Fitting a helical minibinder to a loop-rich surface

How can a helix grip a surface made largely of loops? This site on a bacterial DUF7734 domain-containing protein mixes aromatic rings and prolines with hydroxyls, charges and exposed backbone. Covering nonpolar groups is generally favorable, whereas polar groups give up water at a cost.

Target sequence: MNIGKQLEQYTLKNPQEVLLVTIAVDGEEEEISIFKGFSSSLTRSTPYDPDIPIIPETARVIKIDRLASPYHPLNPRYIQENLTLEEMQSLLIN

The starting minibinder has 86 residues and meets the site with its second and third helices: SAEEERLRKEIEALRKKIGELLEELKRRASPEILQMMLDVIEQAEIYMAGPSSLKLKVYALKNLVKILKRILKMAEAERAAAAQNQ

Predicted structure:
């Protein structure tokens, strides 16, 4: 299963959380928020085509932050910061 | 500045488009799908009230339009399924 889909499923099962995912694609960093099964780039406009994944398979995950929903940029409520992909996947399995 | 004014006008245009999608969803969507719409809009408005640049706010609204279009497709599929079962 694609990692973006796994993270979306996590937020469907945990609607009280927002995930902030920092990825590297083609030498550039992007930040993606995932909330109740929906992913949105915070750093660029994504194509309107819903079949194009927001987190491509070629992306390298730099970090994942778990936040309490809603995401307040001026006062973010972190649950866990700077999770690696492996650490986050351990949460998905438990 | 001229760029700042252009970005504010783009935000206004995007908000008009979001309002149109909202009205369409109100006519077509079940209560569950309407709640999905309300949740994503609330998160976007909280983000818009925050400190991000106008350029990043334009991106946020463009991405909200994309999400709302996806939610509208879900509403239409739900209506089509309900019509077949009658």
């Amino acid at each position: 299963m694609n990692i973006g889909k796994q993270l979306e499923q996590y937020t469907l099962k945990n609607p009280q959380e927002v995930l902030l995912v920092t990825i590297a694609v083609d030498g550039e960093e992007e930040e993606i928020s995932i909330f109740k099964g929906f992913s949105s780039s915070l750093t660029r406009s994504t194509p309107y085509d819903p079949d194009i994944p927001i987190i491509p398979e070629t992306a390298r995950v730099i970090k994942i932050d778990r936040l309490a929903s809603p995401y307040h940029p001026l006062n973010p409520r972190y649950i866990q910061e700077n999770l690696t992909l492996e650490e986050m996947q351990s949460l998905l399995i438990n | 500045s001229a760029e700042e004014e252009r970005l504010r006008k783009e935000i206004e245009a995007l908000r008009k488009k979001i309002g149109e999608l909202l009205e369409e969803l109100k006519r077509r969507a079940s209560p569950e799908i309407l709640q999905m719409m309300l949740d994503v809009i609330e998160q976007a408005e909280i983000y818009m009230a925050g400190p991000s640049s106008l350029k990043l706010k334009v991106y946020a609204l463009k991405n909200l339009v994309k999400i709302l279009k996806r939610i509208l497709k879900m509403a239409e599929a739900e209506r089509a399924a309900a019509a077949q079962n009658q």

All structures and binding effects described here come from computation, not experiment. Each step alters the baseline, the best design so far, and is compared with it.

Problem: Binder Ile67, on helix 3, rests against target Phe38. What does I67N do?

Solution: The variant is more likely to bind, by the model, and becomes the baseline. Asn67 still touches Phe38 and adds hydrogen bonds to target Ser40 and the Ser39 backbone, probably satisfying polar groups beside the ring. Elsewhere, binder Leu14 and Lys17 reach target Tyr48.

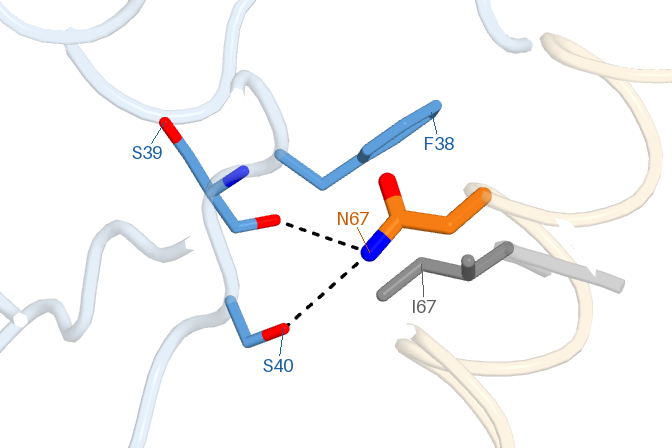
I67N, with the old side chain gray, the new one orange, and target Phe38, Ser39 and Ser40 blue. In every panel, a dashed line is a polar contact in that particular model; the discussion ignores those that don't recur across predictions.

Problem: Binder Lys66, on helix 3, touches target Tyr48 and Ile54 and hydrogen-bonds to the Asp49 and Ile52 backbones. How does K66H fare?

Solution: It is predicted to be tolerated, without displacing the baseline. His66 bonds to the backbones of target Pro47 and Asp49 and touches Thr46, Pro50 and Ile54, apparently an even trade.

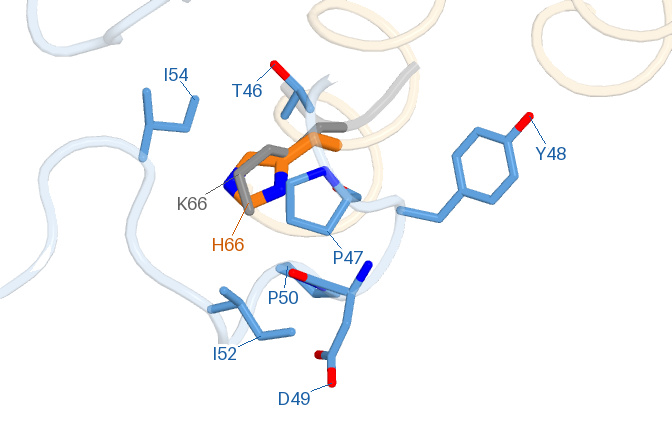
K66H beside target Pro47, Asp49, Ile52 and Ile54.

Problem: Binder Arg70, on helix 3, forms a salt bridge with target Glu8, hydrogen-bonds to the Gly37 backbone and lies against Phe38. What follows from R70Y?

Solution: It comes out behind in the prediction. Tyr70 touches target Phe38 and Pro50, but both polar links vanish, as does binder Asn67's bond to target Ser39. Ring packing seems insufficient compensation.

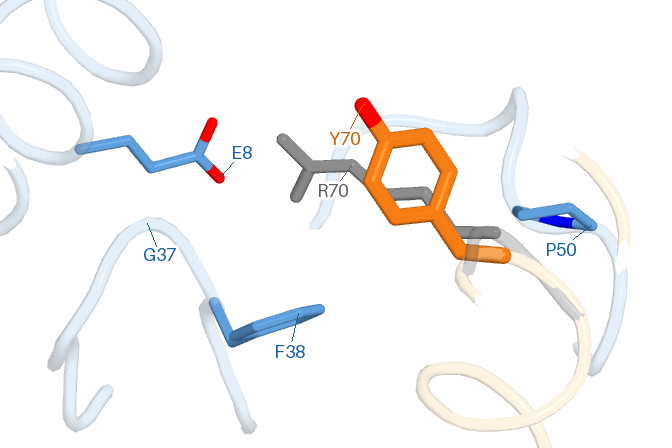
R70Y with target Glu8, Gly37, Phe38 and Pro50.

Problem: Binder Tyr47, on helix 2, contacts target Leu42 and Pro73, while Arg70 pairs with target Glu8. What about Y47F with R70E?

Solution: This is expected to be a weaker binder. Phe47 keeps only Pro73, and Glu70 touches only target Pro50. Placing a negative charge near Glu8 plausibly hurts, though neither change is isolated.

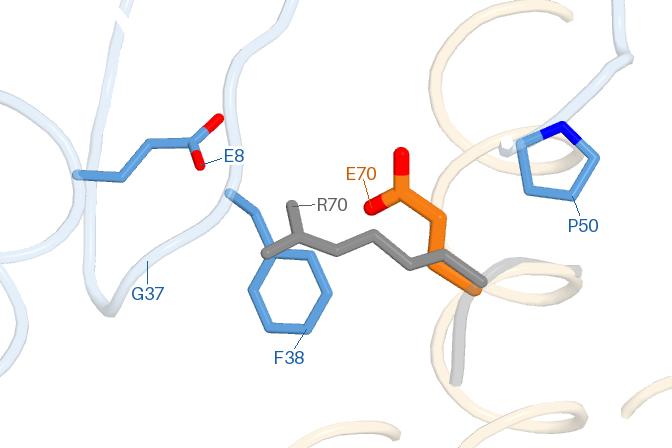
R70E near target Glu8, Gly37, Phe38 and Pro50.

Problem: Binder Asp39, on helix 2, makes a salt bridge with target Lys36. Does D39E matter?

Solution: The prediction is about level, and the baseline stays. Glu39 keeps the bridge, suggesting that either length of acidic side chain can reach.

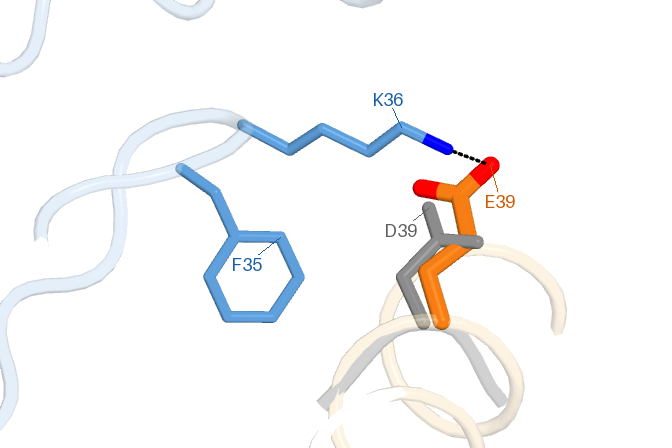
D39E beside target Phe35 and Lys36.

Problem: Binder Gln43, on helix 2, touches target Phe35 and Tyr71 and hydrogen-bonds to the latter's backbone. Binder Ile71, on helix 3, meets target Phe38. How do Q43W and I71F fare together?

Solution: The pair is predicted to be severely damaging. No reliable bound arrangement emerges, so there are no contacts to interpret. Crowding by either larger side chain is one possibility.

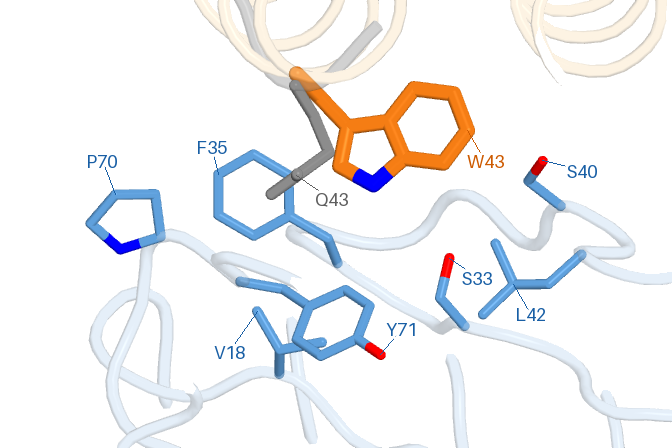
Q43W with target residues including Phe35, Pro70 and Tyr71.

Problem: Binder Lys62, on helix 3, hydrogen-bonds to target Ser45 and leans on Tyr48. What does K62Q do?

Solution: The variant is about equally likely to bind, by the model, so lysine stays. Gln62 preserves both contacts, implying that the charge is dispensable.

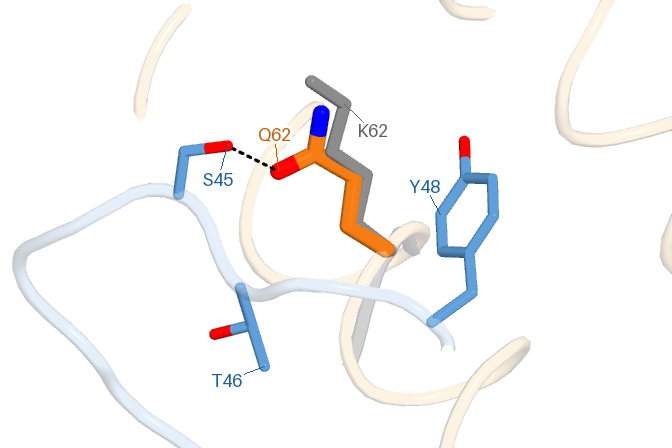
K62Q with target Ser45, Thr46 and Tyr48.

Problem: Given the same contacts with target Ser45 and Tyr48, what about K62A?

Solution: A weaker binder is expected. Ala62 only grazes these residues, and the missing hydrogen bond and packing probably account for the decline.

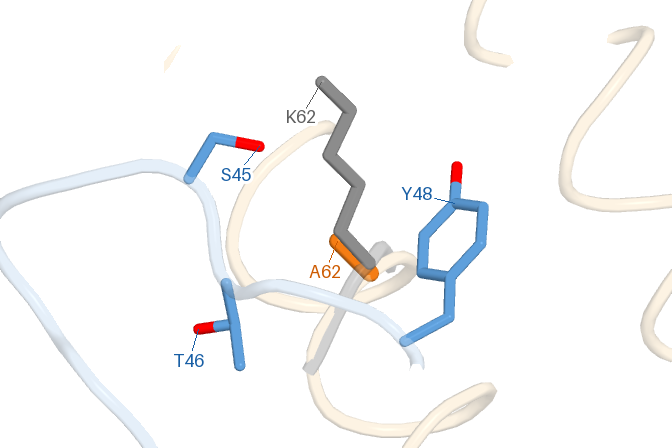
K62A near target Ser45, Thr46 and Tyr48.

Problem: Binder Lys73, on helix 3, touches target Pro50 and forms a salt bridge with Asp51. How does K73I compare?

Solution: It falls behind in the prediction. Ile73 retains Pro50 but cannot pair with Asp51, the likely cost. Binder Lys17 and Lys69 also lose contact with target Tyr48.

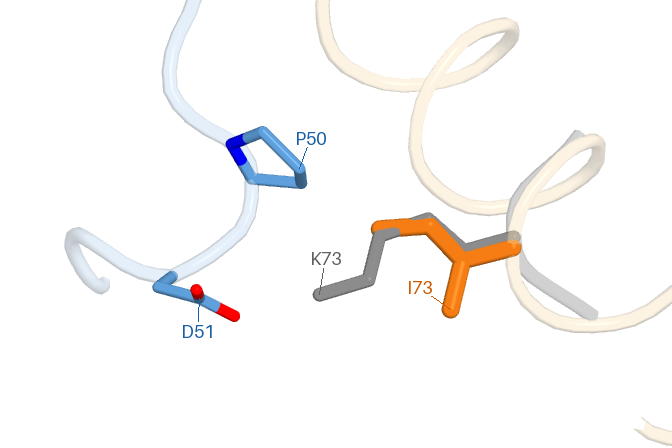
K73I beside target Pro50 and Asp51.

Problem: Binder Lys62 bonds to target Ser45, and Arg70 to target Glu8 and Gly37. What happens with K62A plus R70W?

Solution: The design is far less likely to bind, by the model. Those polar links disappear, although Trp70 lies against target Phe38 and Pro50. K62A alone costs less, suggesting that tryptophan adds to the damage.

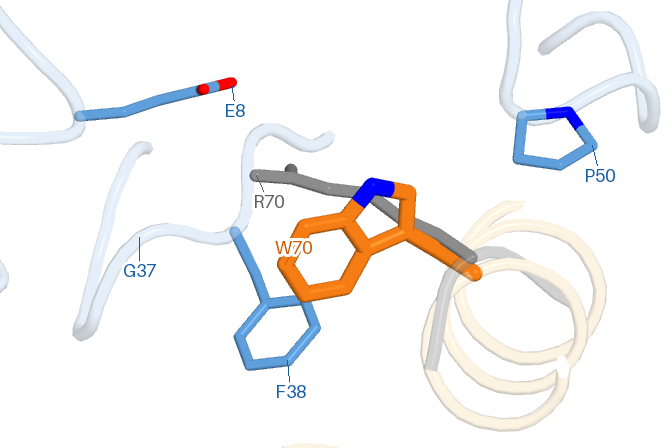
R70W with target Glu8, Gly37, Phe38 and Pro50.

Problem: K62Y puts a ring where the binder's lysine meets target Ser45 and Tyr48. What is the effect?

Solution: It comes out far behind in the prediction. Tyr62 touches both residues but, like alanine, lacks the hydrogen bond that lysine and glutamine make. The contacts do not explain why the drop is so large.

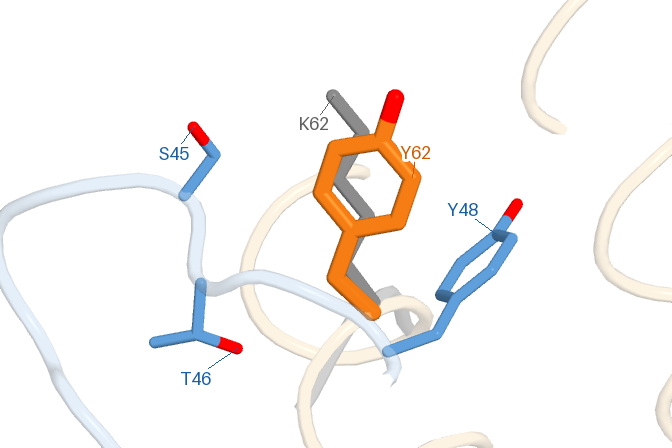
K62Y beside target Ser45, Thr46 and Tyr48.

Problem: Binder Asp39 pairs with target Lys36, and Lys66 bonds to the target backbone at Asp49 and Ile52. How does D39N with K66V fare?

Solution: The combination is predicted to be damaging. Asn39 loses the salt bridge, and Val66 merely brushes target Thr46. Either loss could be responsible.

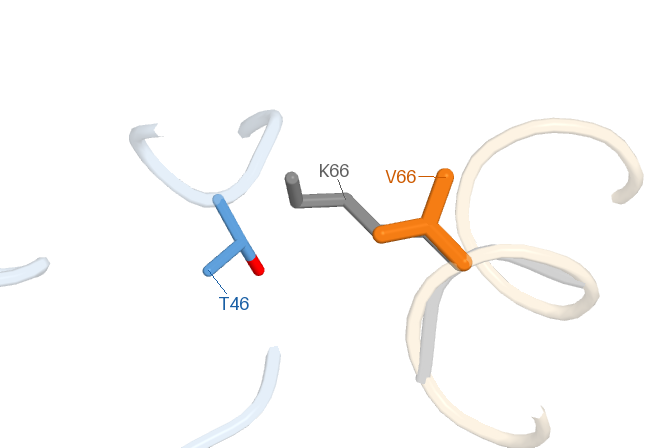
K66V near target Thr46, with the old binder laid onto the new pose.

Problem: Binder Pro51, in the loop between helices 2 and 3, touches target Leu74. What does P51V do?

Solution: It comes out ahead in the prediction and joins I67N in the baseline. Val51 meets target Pro73, while binder Gln43 and Tyr47 gain contacts with target Pro70 and Tyr71, respectively. Removing proline's constraint may let helix 2 settle closer.

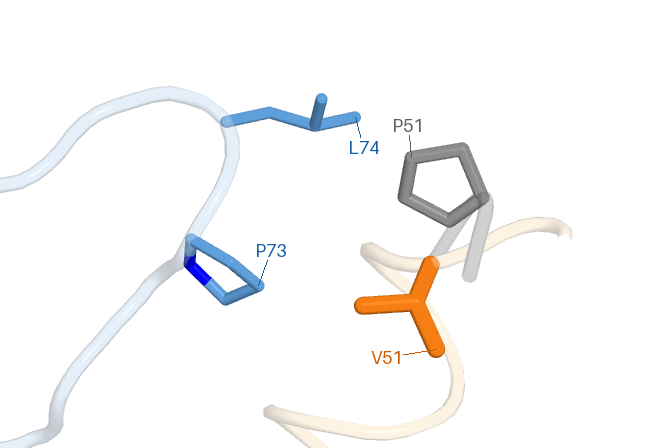
P51V beside target Pro73 and Leu74.

Problem: Binder Tyr59, on helix 3, lies along target Thr43, Arg44 and Ser45. How does Y59H compare?

Solution: It is expected to be a weaker binder, and is set aside. His59 keeps those neighbors and even adds hydrogen bonds to Ser45, while binder Gln43 loses target Pro70. Perhaps the larger ring's coverage is worth more than the added bonds.

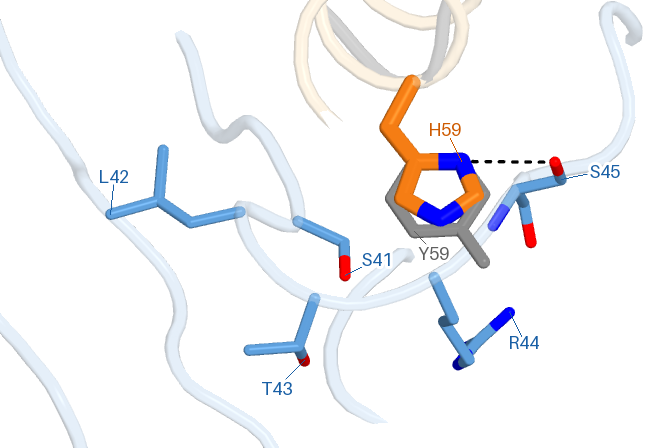
Y59H along target Ser41 through Ser45.

Problem: Binder Arg70 still engages target Glu8, Gly37 and Phe38. What follows from R70N?

Solution: Binding is less likely, by the model. Asn70 reaches only target Pro50, and binder Asn67 again loses its bond to target Ser39. Every replacement tried here shares these losses of polar contact, suggesting that arginine's length and charge both matter.

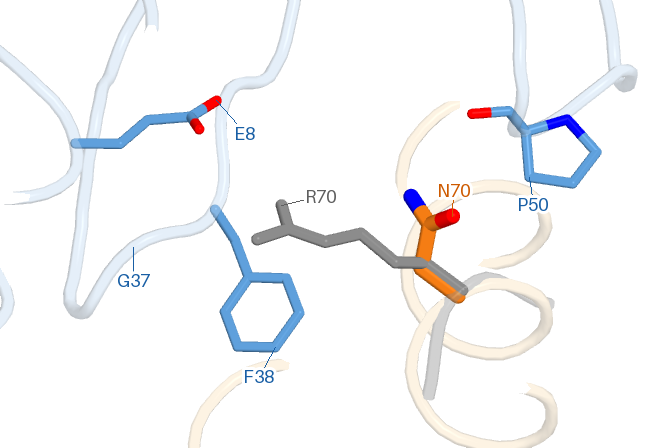
R70N with target Glu8, Gly37, Phe38 and Pro50.

Problem: Binder Met36, on helix 2, and Ile71, on helix 3, both contact target Phe38. What happens with M36T and I71A?

Solution: The pair is predicted to be advantageous and is kept. Thr36 still touches Phe38, Ala71 hardly does, and binder Met37 now reaches it. Binder Arg70 and Lys73 gain packing against target Pro50, though a few contacts go, including Asn67's bond to target Ser40. Smaller side chains may seat the ring better, but neither change can be credited alone.

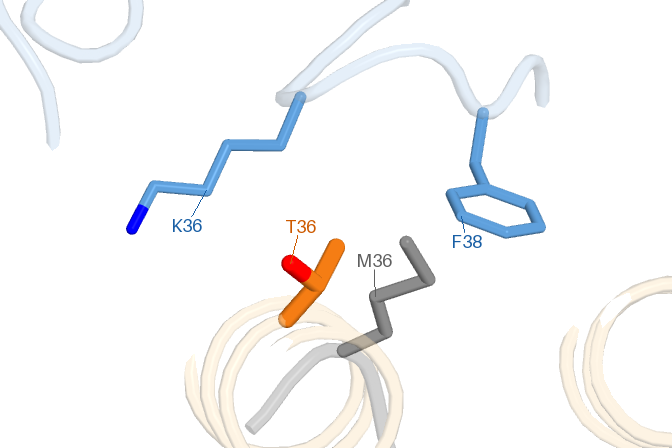
M36T beside target Lys36 and Phe38.

The best design carries M36T, P51V, I67N and I71A. It has a confidently modelled interface and is expected to be a far stronger binder than the start.

Final sequence: SAEEERLRKEIEALRKKIGELLEELKRRASPEILQTMLDVIEQAEIYMAGVSSLKLKVYALKNLVKNLKRALKMAEAERAAAAQNQ

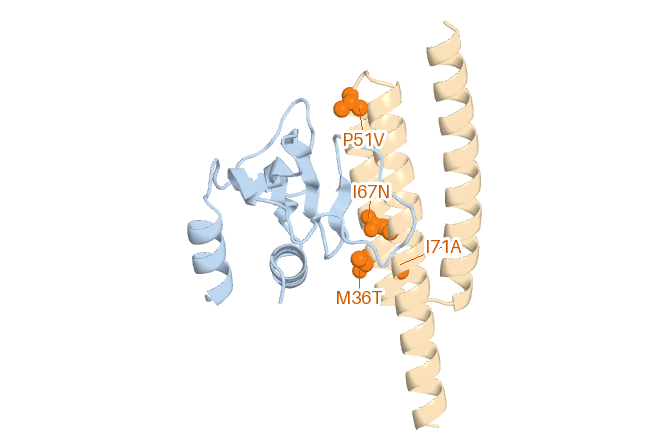
The final complex, with the target pale blue, the binder pale orange and side chains that differ from the start as orange spheres.

The predictions favor a binder that surrounds target Phe38 while bonding to the polar groups nearby. Binder Thr36, Met37, Val40 and Met74 cover the ring, with the smaller pairing of Thr36 and Ala71 preferred. Asn67 and Arg70 touch it too, while bonding to the target backbone, and Arg70 also pairs with target Glu8.

Elsewhere on binder helix 3, they favor tyrosine at 59, a flexible hydrogen-bonding side chain at 62, a donor to the target backbone at 66, and lysine at 73 opposite target Asp51. On helix 2, either acid suits position 39, while Gln43, Ile46 and Tyr47 cover the target loop from Pro70 to Pro73. Valine is preferred to proline at binder position 51.

The predictions disfavor replacing Arg70, trading the polar links at 62 or 73 for packing alone, and putting large aromatic rings at binder positions 43 and 71 together.